User: The target is a TusA family sulfurtransferase from Shewanella.

Target sequence: MQIFDLKTTRCPEAMIYVRRALSSAISDNFKGDLQLRTIEQSMKRDLPYYLAQLEHSDVKLISAITSPLEESVKERWLEDAEAIEDDLLNIDEQIIFNIKFS

Starting antibody Fv, each chain numbered sequentially: VH: QVQLVQSGAEVRKPGASVTVSCKTSGYTSTGLSIVWVRQAPGQGLEWMGVIRRRRNTKYFAQKFKGRVTLTRDTSTSTVFMELSSLRSDDTAIYYCARYGTLPLKFGTTHALVFWGQGTLVTVSS VL: DIVMTQSPLSLPVTPGEAASISCRSSQSLLSSDRYTYLDWYLQKPGQSPQLLIYLVSNRATGVPHRFSGSGSGTEFTLKISRVEAEDVGVYYCMQDLKTGTFGQGTKVEIK

Structure prediction before any mutation:
């Protein structure tokens, strides 16, 4: 299983990075499971819509679940040069998308 | 290029304190997440503690709680490790190490990429 | 504190042969962010430690492909497919969940 953690990234950049990564995975003939993680709530709607628009029978959204976000994880995210404390204000959950490449 | 430069060797008597500095040079983001590691003569590496960037959160190995103080001076990009109530078995080389960005298939992660040159602390009567 | 146990502690090898180093943790190194925080370091004689492998199996920049890491949960392995003279030194596993812990180290020598 591969993990794509968007960390503190918001839209529009979040979906730009996701589209780029998914296109690259398809082009590289990646097979297996990809777990995509985000704090961007708009992706609950945008990512399923994008995957449906692809019409690619070998790429399926399996699940989208909300998971608690621990402080130790936030501490690691703040190692990124672009991340700042304000990005994490009142953020206690993340969305985990499971995507299968068959 | 990121470099970590540590202060010079120290000699102390039992019961004293010592402070070792670790200065980051080169292009760095704001703040410093620094891990301190020591190595007694002929022994393995021993993780001591960490000071995290941005939140100043500190974690210590249980053995060192109460004796190690970690502080940061952001104006000079320097972290300080103070070890108090020194004993002869605290004689060791003390290293600082810093997280660097590393690639993953998707995204990035961080691990201890950058290491200082080490500082010998000798505790003897 | 999480205990990291390496074996063997001393590993004399003939040049060109494979080497294998085991590391066991007292608890799972799987974080709530779904990464497993197990890294490997090499300390060559007279040098500071250097990162070799991160997150179980990822080679750090410049690390030769003869080095590979594997494992999950509490059990991990570092393999060197063909040991070279420049590979001598002490190898450490380290957990990095919240605090860190090094294993005891494995001294690799040419015999």
């Amino acid at each position: 299983m591969q993990i794509f953690d968007l960390k503190t990234t918001r839209c529009p950049e979040a979906m730009i990075y996701v589209r780029r990564a998914l296109s690259s995975a398809i082009s590289d003939n990646f097979k297996g499971d990809l777990q995509l993680r985000t704090i961007e709530q708009s992706m609950k709607r945008d990512l399923p819509y994008y995957l449906a628009q692809l019409e690619h029978s070998d790429v399926k959204l399996i699940s989208a679940i909300t998971s608690p976000l621990e402080e130790s994880v936030k501490e690691r995210w703040l190692e990124d040069a672009e991340a700042i404390e304000d990005d994490l204000l009142n953020i206690d959950e993340q969305i985990i998308f499971n995507i299968k490449f068959s | 290029q990121v470099q970590l430069v540590q202060s010079g060797a120290e000699v102390r008597k039992p019961g004293a304190s010592v402070t070792v500095s670790c200065k980051t040079s080169g292009y760095t983001s704001t703040g410093l997440s620094i891990v301190w590691v020591r190595q007694a003569p002929g022994q393995g590496l021993e993780w001591m503690g960490v000071i995290r960037r941005r939140r100043n959160t500190k974690y210590f190995a249980q053995k060192f709680k109460g004796r190690v103080t970690l502080t940061r001076d952001t104006s000079t990009s320097t972290v300080f490790m103070e070890l108090s109530s020194l004993r002869s078995d605290d004689t060791a080389i003390y290293y600082c190490a810093r997280y660097g960005t590393l690639p993953l298939k998707f995204g990035t992660t961080h691990a201890l990429v950058f290491w200082g040159q080490g500082t010998l602390v000798t505790v003897s009567s | 504190d999480i205990v990291m146990t390496q074996s063997p502690l001393s590993l004399p090898v003939t040049p060109g042969e494979a080497a294998s180093i085991s590391c066991r943790s007292s608890q799972s190194l799987l974080s709530s962010d779904r990464y497993t925080y197990l890294d490997w370091y090499l300390q060559k004689p007279g040098q500071s430690p250097q990162l070799l492998i991160y997150l179980v199996s990822n080679r750090a920049t410049g690390v030769p492909h003869r080095f590979s890491g594997s494992g999950s949960g509490t059990e991990f392995t570092l393999k060197i497919s063909r040991v070279e003279a420049e590979d001598v030194g002490v190898y450490y596993c380290m957990q990095d969940l919240k605090t860190g812990t090094f294993g005891q180290g494995t001294k690799v020598e040419i015999k």

Model: Every structure and outcome here is a prediction, not an experimental measurement.

User: Does heavy F106E bring about stronger binding than that of the starting design?

Model: No, predicted binding weakens sharply. Heavy F106, in CDR-H3, rests against target Q2, F4, A21 and L34. The variant cannot be placed reliably, but a charged glutamate probably suits this largely nonpolar patch poorly. The start remains the running best.

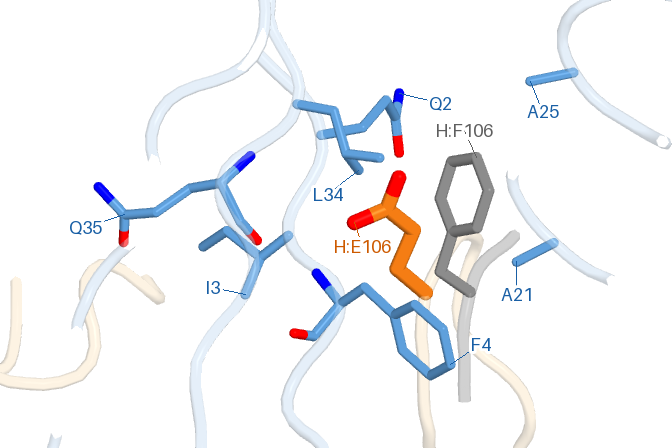
Heavy F106E overlaid on the earlier pose near target F4, A21 and L34, with the old side chain gray, the new one orange and target residues blue. Only one of the repeated predictions is pictured each time, with dashes for its possible hydrogen bonds; the text follows the consensus of the predictions, so the two can differ.

User: True or false: heavy H110V strengthens binding to the target.

Model: True, predicted binding improves greatly. This CDR-H3 histidine contacts target E79 and D80, hydrogen-bonding to D80. Valine keeps both contacts without the bond, and heavy Y27 gains contact with target A81. A compact side chain may simply fit better. This variant becomes the running best.

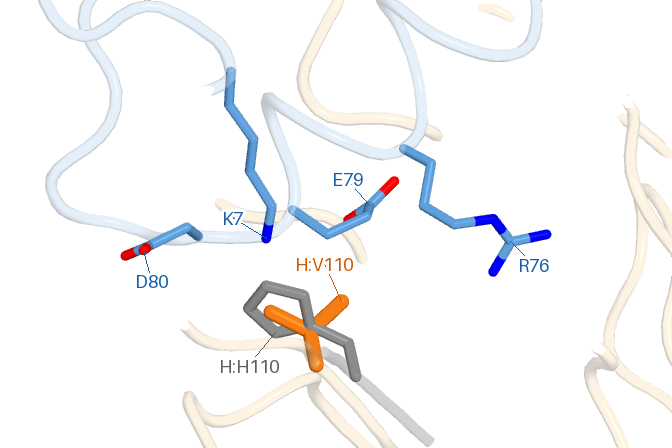
Heavy H110V beside target E79 and D80.

User: Label the variant with light Y35D, D96R and K98H as gain, loss or neutral for binding.

Model: A large predicted loss. In the running best, light Y35 touches target I3, light D96 forms a salt bridge and a backbone hydrogen bond with target R76, and light K98 grazes R76. No dependable structure emerges for the variant. An arginine facing R76 could be repelled, but the mutations cannot be judged separately.

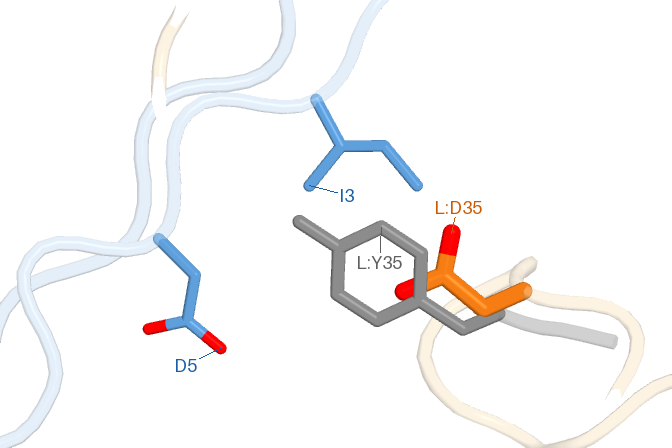
Light Y35D overlaid on the earlier pose near target I3 and D5.

User: Estimate whether heavy R54W and F106W with light S32N improve, impair or maintain binding.

Model: They are predicted to maintain it, so the running best stands. In CDR-H2, heavy W54 trades a salt bridge to target E71 for a hydrogen bond and still lies against K74, E75, L78 and E85. Heavy W106 covers the same patch as phenylalanine, while light N32 loses the hydrogen bond to target E70. Both heavy positions appear to accommodate large rings.

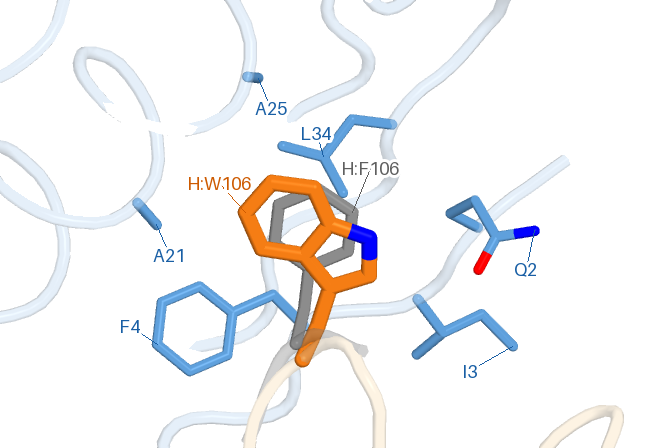
Heavy F106W among target F4, A21, A25 and L34.

User: Does heavy T108S give stronger binding than the running best?

Model: No, modelled binding weakens. Either CDR-H3 residue bonds to target K7 through its own backbone. With the methyl group gone, heavy Y27 loses target A81 and light Y37 gains a hydrogen bond to target R76. These contacts do not clearly explain the decline.

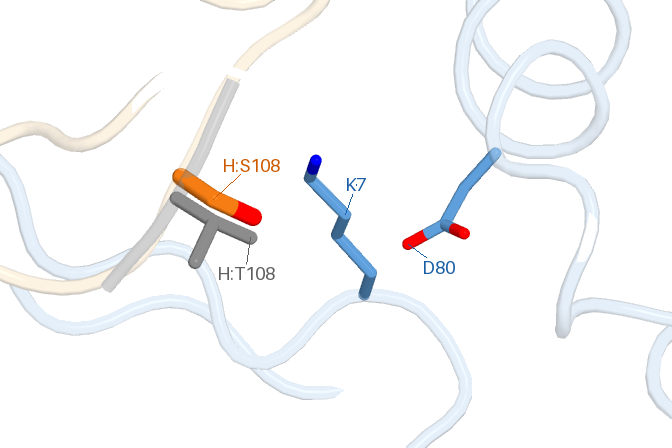
Heavy T108S near target K7 and D80.

User: True or false: heavy S29R strengthens binding.

Model: True, computed binding improves. The CDR-H1 serine has no stable partner, whereas arginine reaches target I84. Its length probably extends the interface. Heavy S29R joins H110V in the running best.

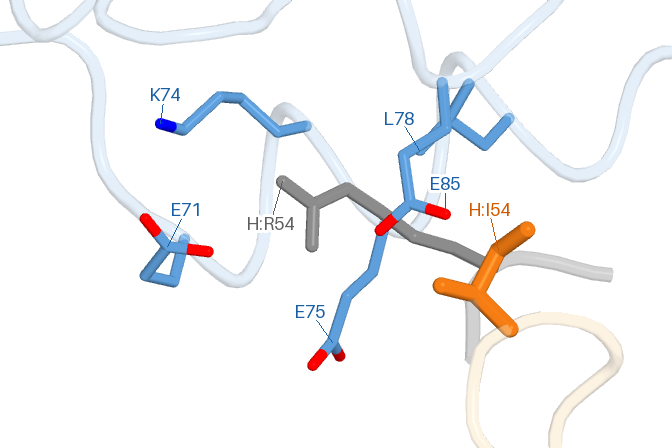
Heavy R54I near target E71, K74, E75 and L78.

User: Step back to the variant that precedes heavy S29R, built on H110V alone, and label heavy R54I, K105F and G107A as gain, loss or neutral.

Model: A large predicted loss, so none carries forward. Heavy R54 forms a salt bridge with target E71, heavy K105 touches target F30, and heavy G107 brushes target F4. Isoleucine cannot keep that bridge, and alanine may restrict the loop, but without a reliable structure the cause stays open. The running best after both variants holds heavy H110V and S29R.

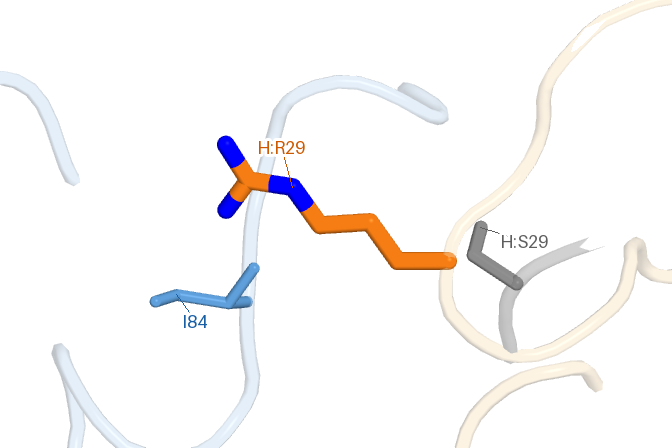
Heavy S29R beside target I84.

User: Estimate the effect of heavy R53M and R54H with light K98E.

Model: They are expected to impair binding. Heavy R53 hydrogen-bonds to the target backbone at L78, D80, A81 and A83, which methionine's side chain cannot do. Heavy H54 retains target L78 but loses the salt bridges to E71 and E85. Light E98 only skims target R76. The CDR-H2 losses are a plausible cause, though neither is isolated.

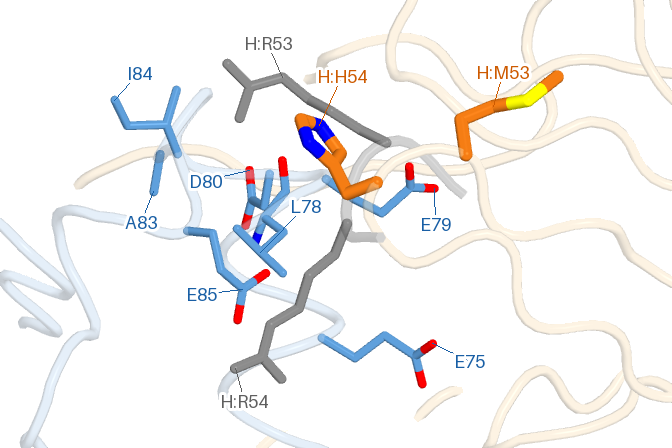
Heavy R53M and R54H near target L78, D80, A83 and E85.

User: Does light Y35N bring about stronger binding?

Model: No, predicted binding falls steeply. The CDR-L1 ring lies against target I3, which asparagine hardly reaches. The antibody shifts, and heavy R53 and R54 lose some contacts, suggesting that this ring helps position the whole Fv.

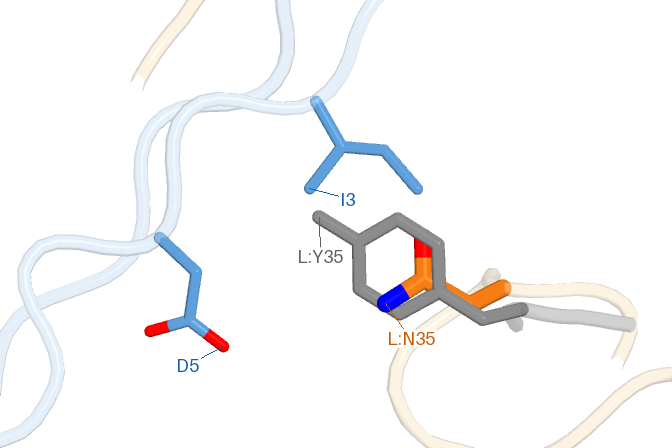
Light Y35N beside target I3 and D5.

User: True or false: heavy Y59N and T108S with light R34G strengthen binding.

Model: True, modelled binding improves, and all three enter the running best. Heavy N59 gives up tyrosine's contact and hydrogen bond with target E75, heavy S108 keeps its backbone bond to target K7, and light G34 largely withdraws from target R37. Heavy R54 gains a bond to the backbone of target E71. Removing an arginine beside R37 may ease repulsion, but no single mutation can take credit, and T108S alone is unfavorable in the earlier background.

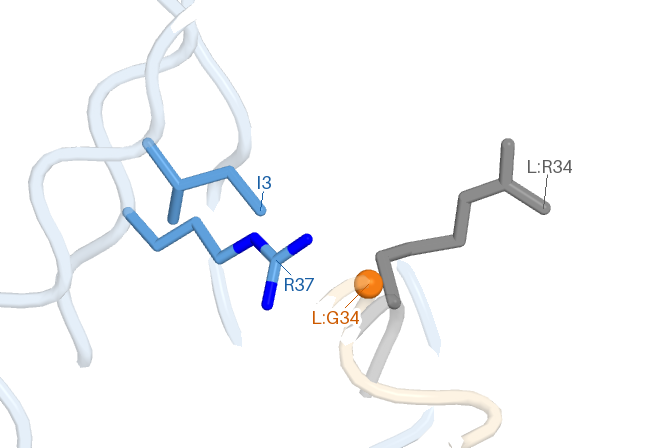
Light R34G near target I3 and R37.

User: Label heavy Y27L as gain, loss or neutral.

Model: Neutral in the prediction, so tyrosine stays. This CDR-H1 residue now only grazes target E82, and leucine makes no lasting contact. The position appears peripheral.

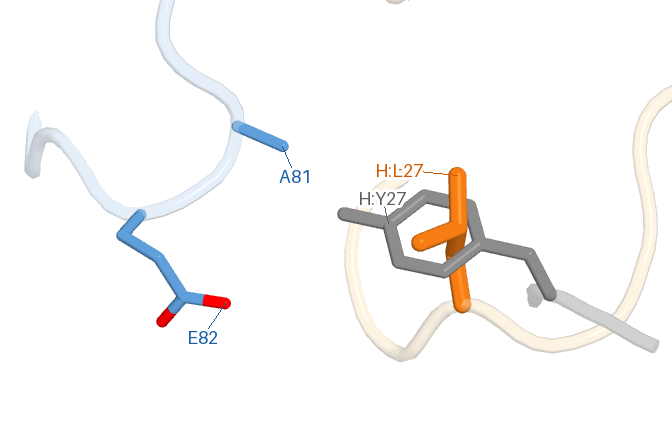
Heavy Y27L near target A81 and E82.

User: Estimate whether heavy F106L improves, impairs or maintains binding.

Model: It is predicted to impair binding severely. Phenylalanine spans target Q2, F4, A21, A25 and L34, while leucine reaches only I3 and F4. Given the glutamate and tryptophan variants, this patch seems to need a broad aromatic surface, beyond hydrophobicity alone.

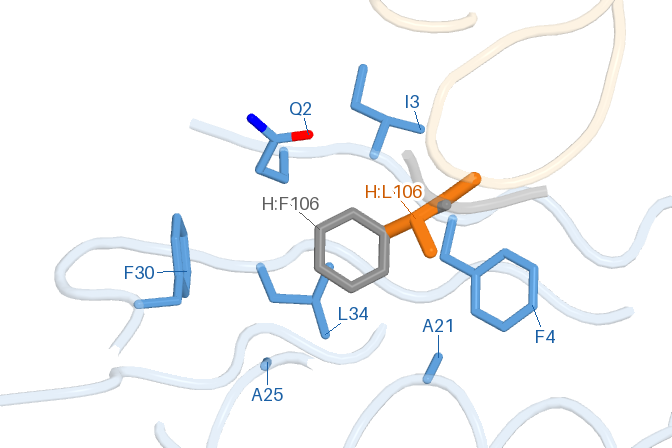
Heavy F106L among target I3, F4, A21, A25 and L34.

User: Does heavy R52Y with light Y35S and T99L give stronger binding?

Model: No, computed binding is much weaker. Heavy Y52 touches target E79 but lacks arginine's salt bridges to E75 and E79. Light S35 scarcely meets target I3, and light position 99 has no steady partner either way. Lost charge pairing and the missing light-chain ring could both contribute.

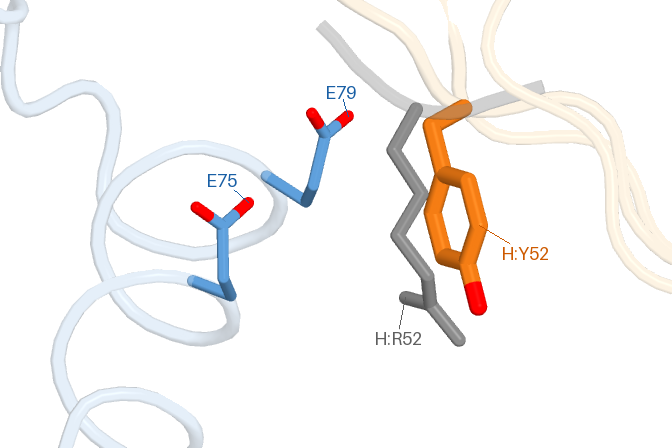
Heavy R52Y beside target E75 and E79.

User: True or false: heavy R54D strengthens binding.

Model: False; predicted binding gets weaker. Arginine pairs with target E71 and E85 and stretches along K74, E75 and L78. Aspartate merely brushes E85, and is probably both too short and unfavorably charged for this acidic surface.

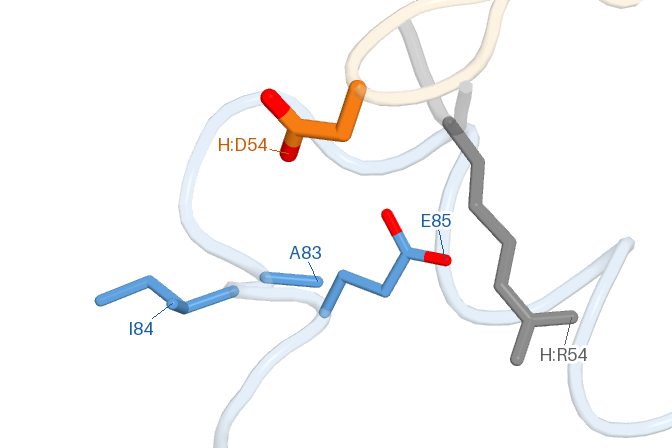
Heavy R54D near target A83, I84 and E85, with the old binder overlaid on the new pose.

User: Label heavy G107R as gain, loss or neutral.

Model: A large computed loss. Glycine only grazes target F4, while arginine rests on it, bonds to the D5 backbone and pairs with E82. However, heavy R53 loses its bonds to the target backbone at D80 and A83. The added bulk may disturb interactions worth more than those it creates.

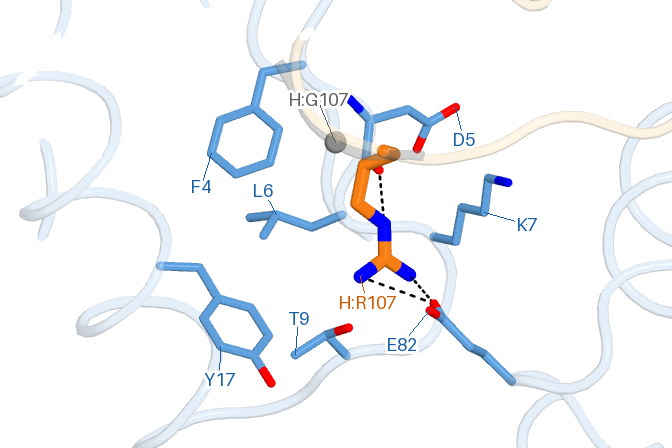
Heavy G107R near target F4, D5 and E82.

User: Estimate the effect of heavy R54S and V110F with light G34M.

Model: They are expected to impair binding greatly. Heavy S54 keeps only target L78, heavy F110 still contacts target E79 and D80, and light M34 settles against target I3. Heavy T101 also loses its hydrogen bond to target D80. Shortening heavy 54 and enlarging heavy 110 may both be costly.

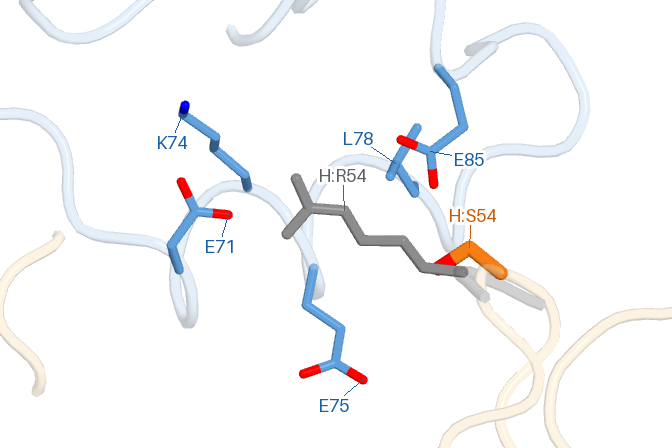
Heavy R54S near target E71, L78 and E85.

User: Does heavy R54Y bring about stronger binding?

Model: No; predicted binding roughly matches the running best, which keeps arginine. Tyrosine forfeits the salt bridges but hydrogen-bonds to target E71 and covers K74, E75 and L78, while heavy R55 switches its bridge from target E85 to E71. Reach and hydrogen bonding seem more important here than positive charge.

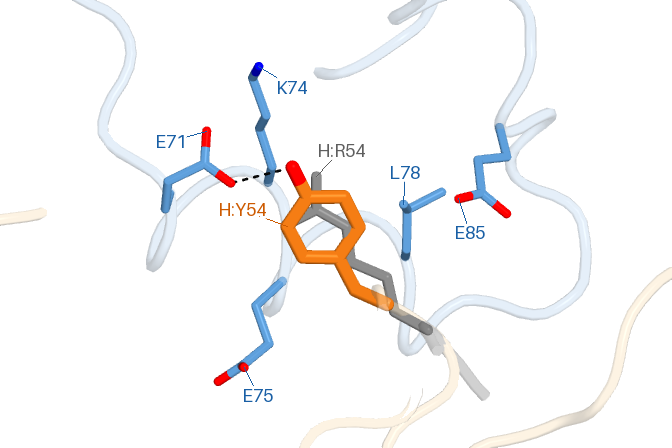
Heavy R54Y against target E71, K74, E75 and L78.

User: True or false: heavy V110H strengthens binding.

Model: False; modelled binding gets far weaker. Histidine still touches target E79 and D80, but hydrogen bonds from heavy T101 to target D80 and from heavy R54 to the target E71 backbone disappear. Valine may leave its neighbors more room to settle.

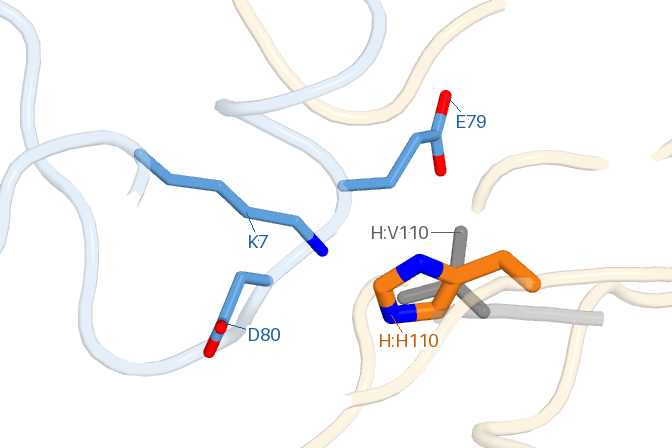
Heavy V110H near target K7, E79 and D80.

User: Which design is best overall?

Model: The one carrying heavy S29R, Y59N, T108S and H110V with light R34G, which is predicted to bind far better than the start.

Its sequence: VH: QVQLVQSGAEVRKPGASVTVSCKTSGYTRTGLSIVWVRQAPGQGLEWMGVIRRRRNTKNFAQKFKGRVTLTRDTSTSTVFMELSSLRSDDTAIYYCARYGTLPLKFGSTVALVFWGQGTLVTVSS VL: DIVMTQSPLSLPVTPGEAASISCRSSQSLLSSDGYTYLDWYLQKPGQSPQLLIYLVSNRATGVPHRFSGSGSGTEFTLKISRVEAEDVGVYYCMQDLKTGTFGQGTKVEIK

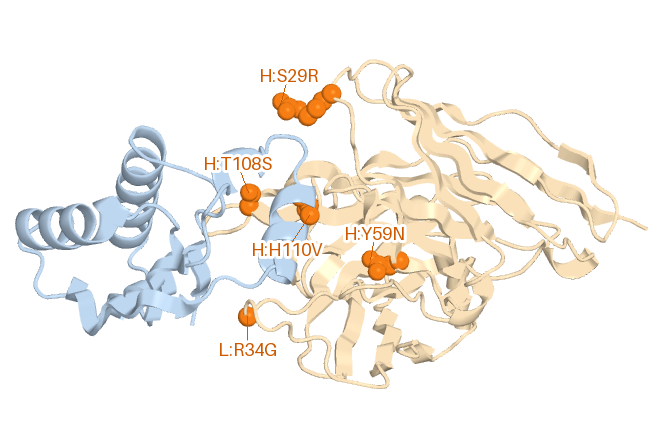
The final complex, with the target pale blue, the binder pale orange and side chains that differ from the start as orange spheres.

User: What does this target want from a binder?

Model: The predictions favor aromatic rings at heavy 106, over target F4, A21, A25 and L34, and at light 35, against target I3. Along the acidic stretch from target E71 to E85, they favor arginines at heavy 52 for salt bridges and heavy 53 for bonds to the backbone, though that evidence comes from combined mutations. Heavy 54 suits a large hydrogen-bonding residue such as arginine or tyrosine, heavy 29 a far-reaching arginine, heavy 110 a compact valine and heavy 107 glycine.

They disfavor removing either ring, placing acidic residues at heavy 54 or 106, and adding bulk at heavy 107 or 110, even when that bulk makes new contacts.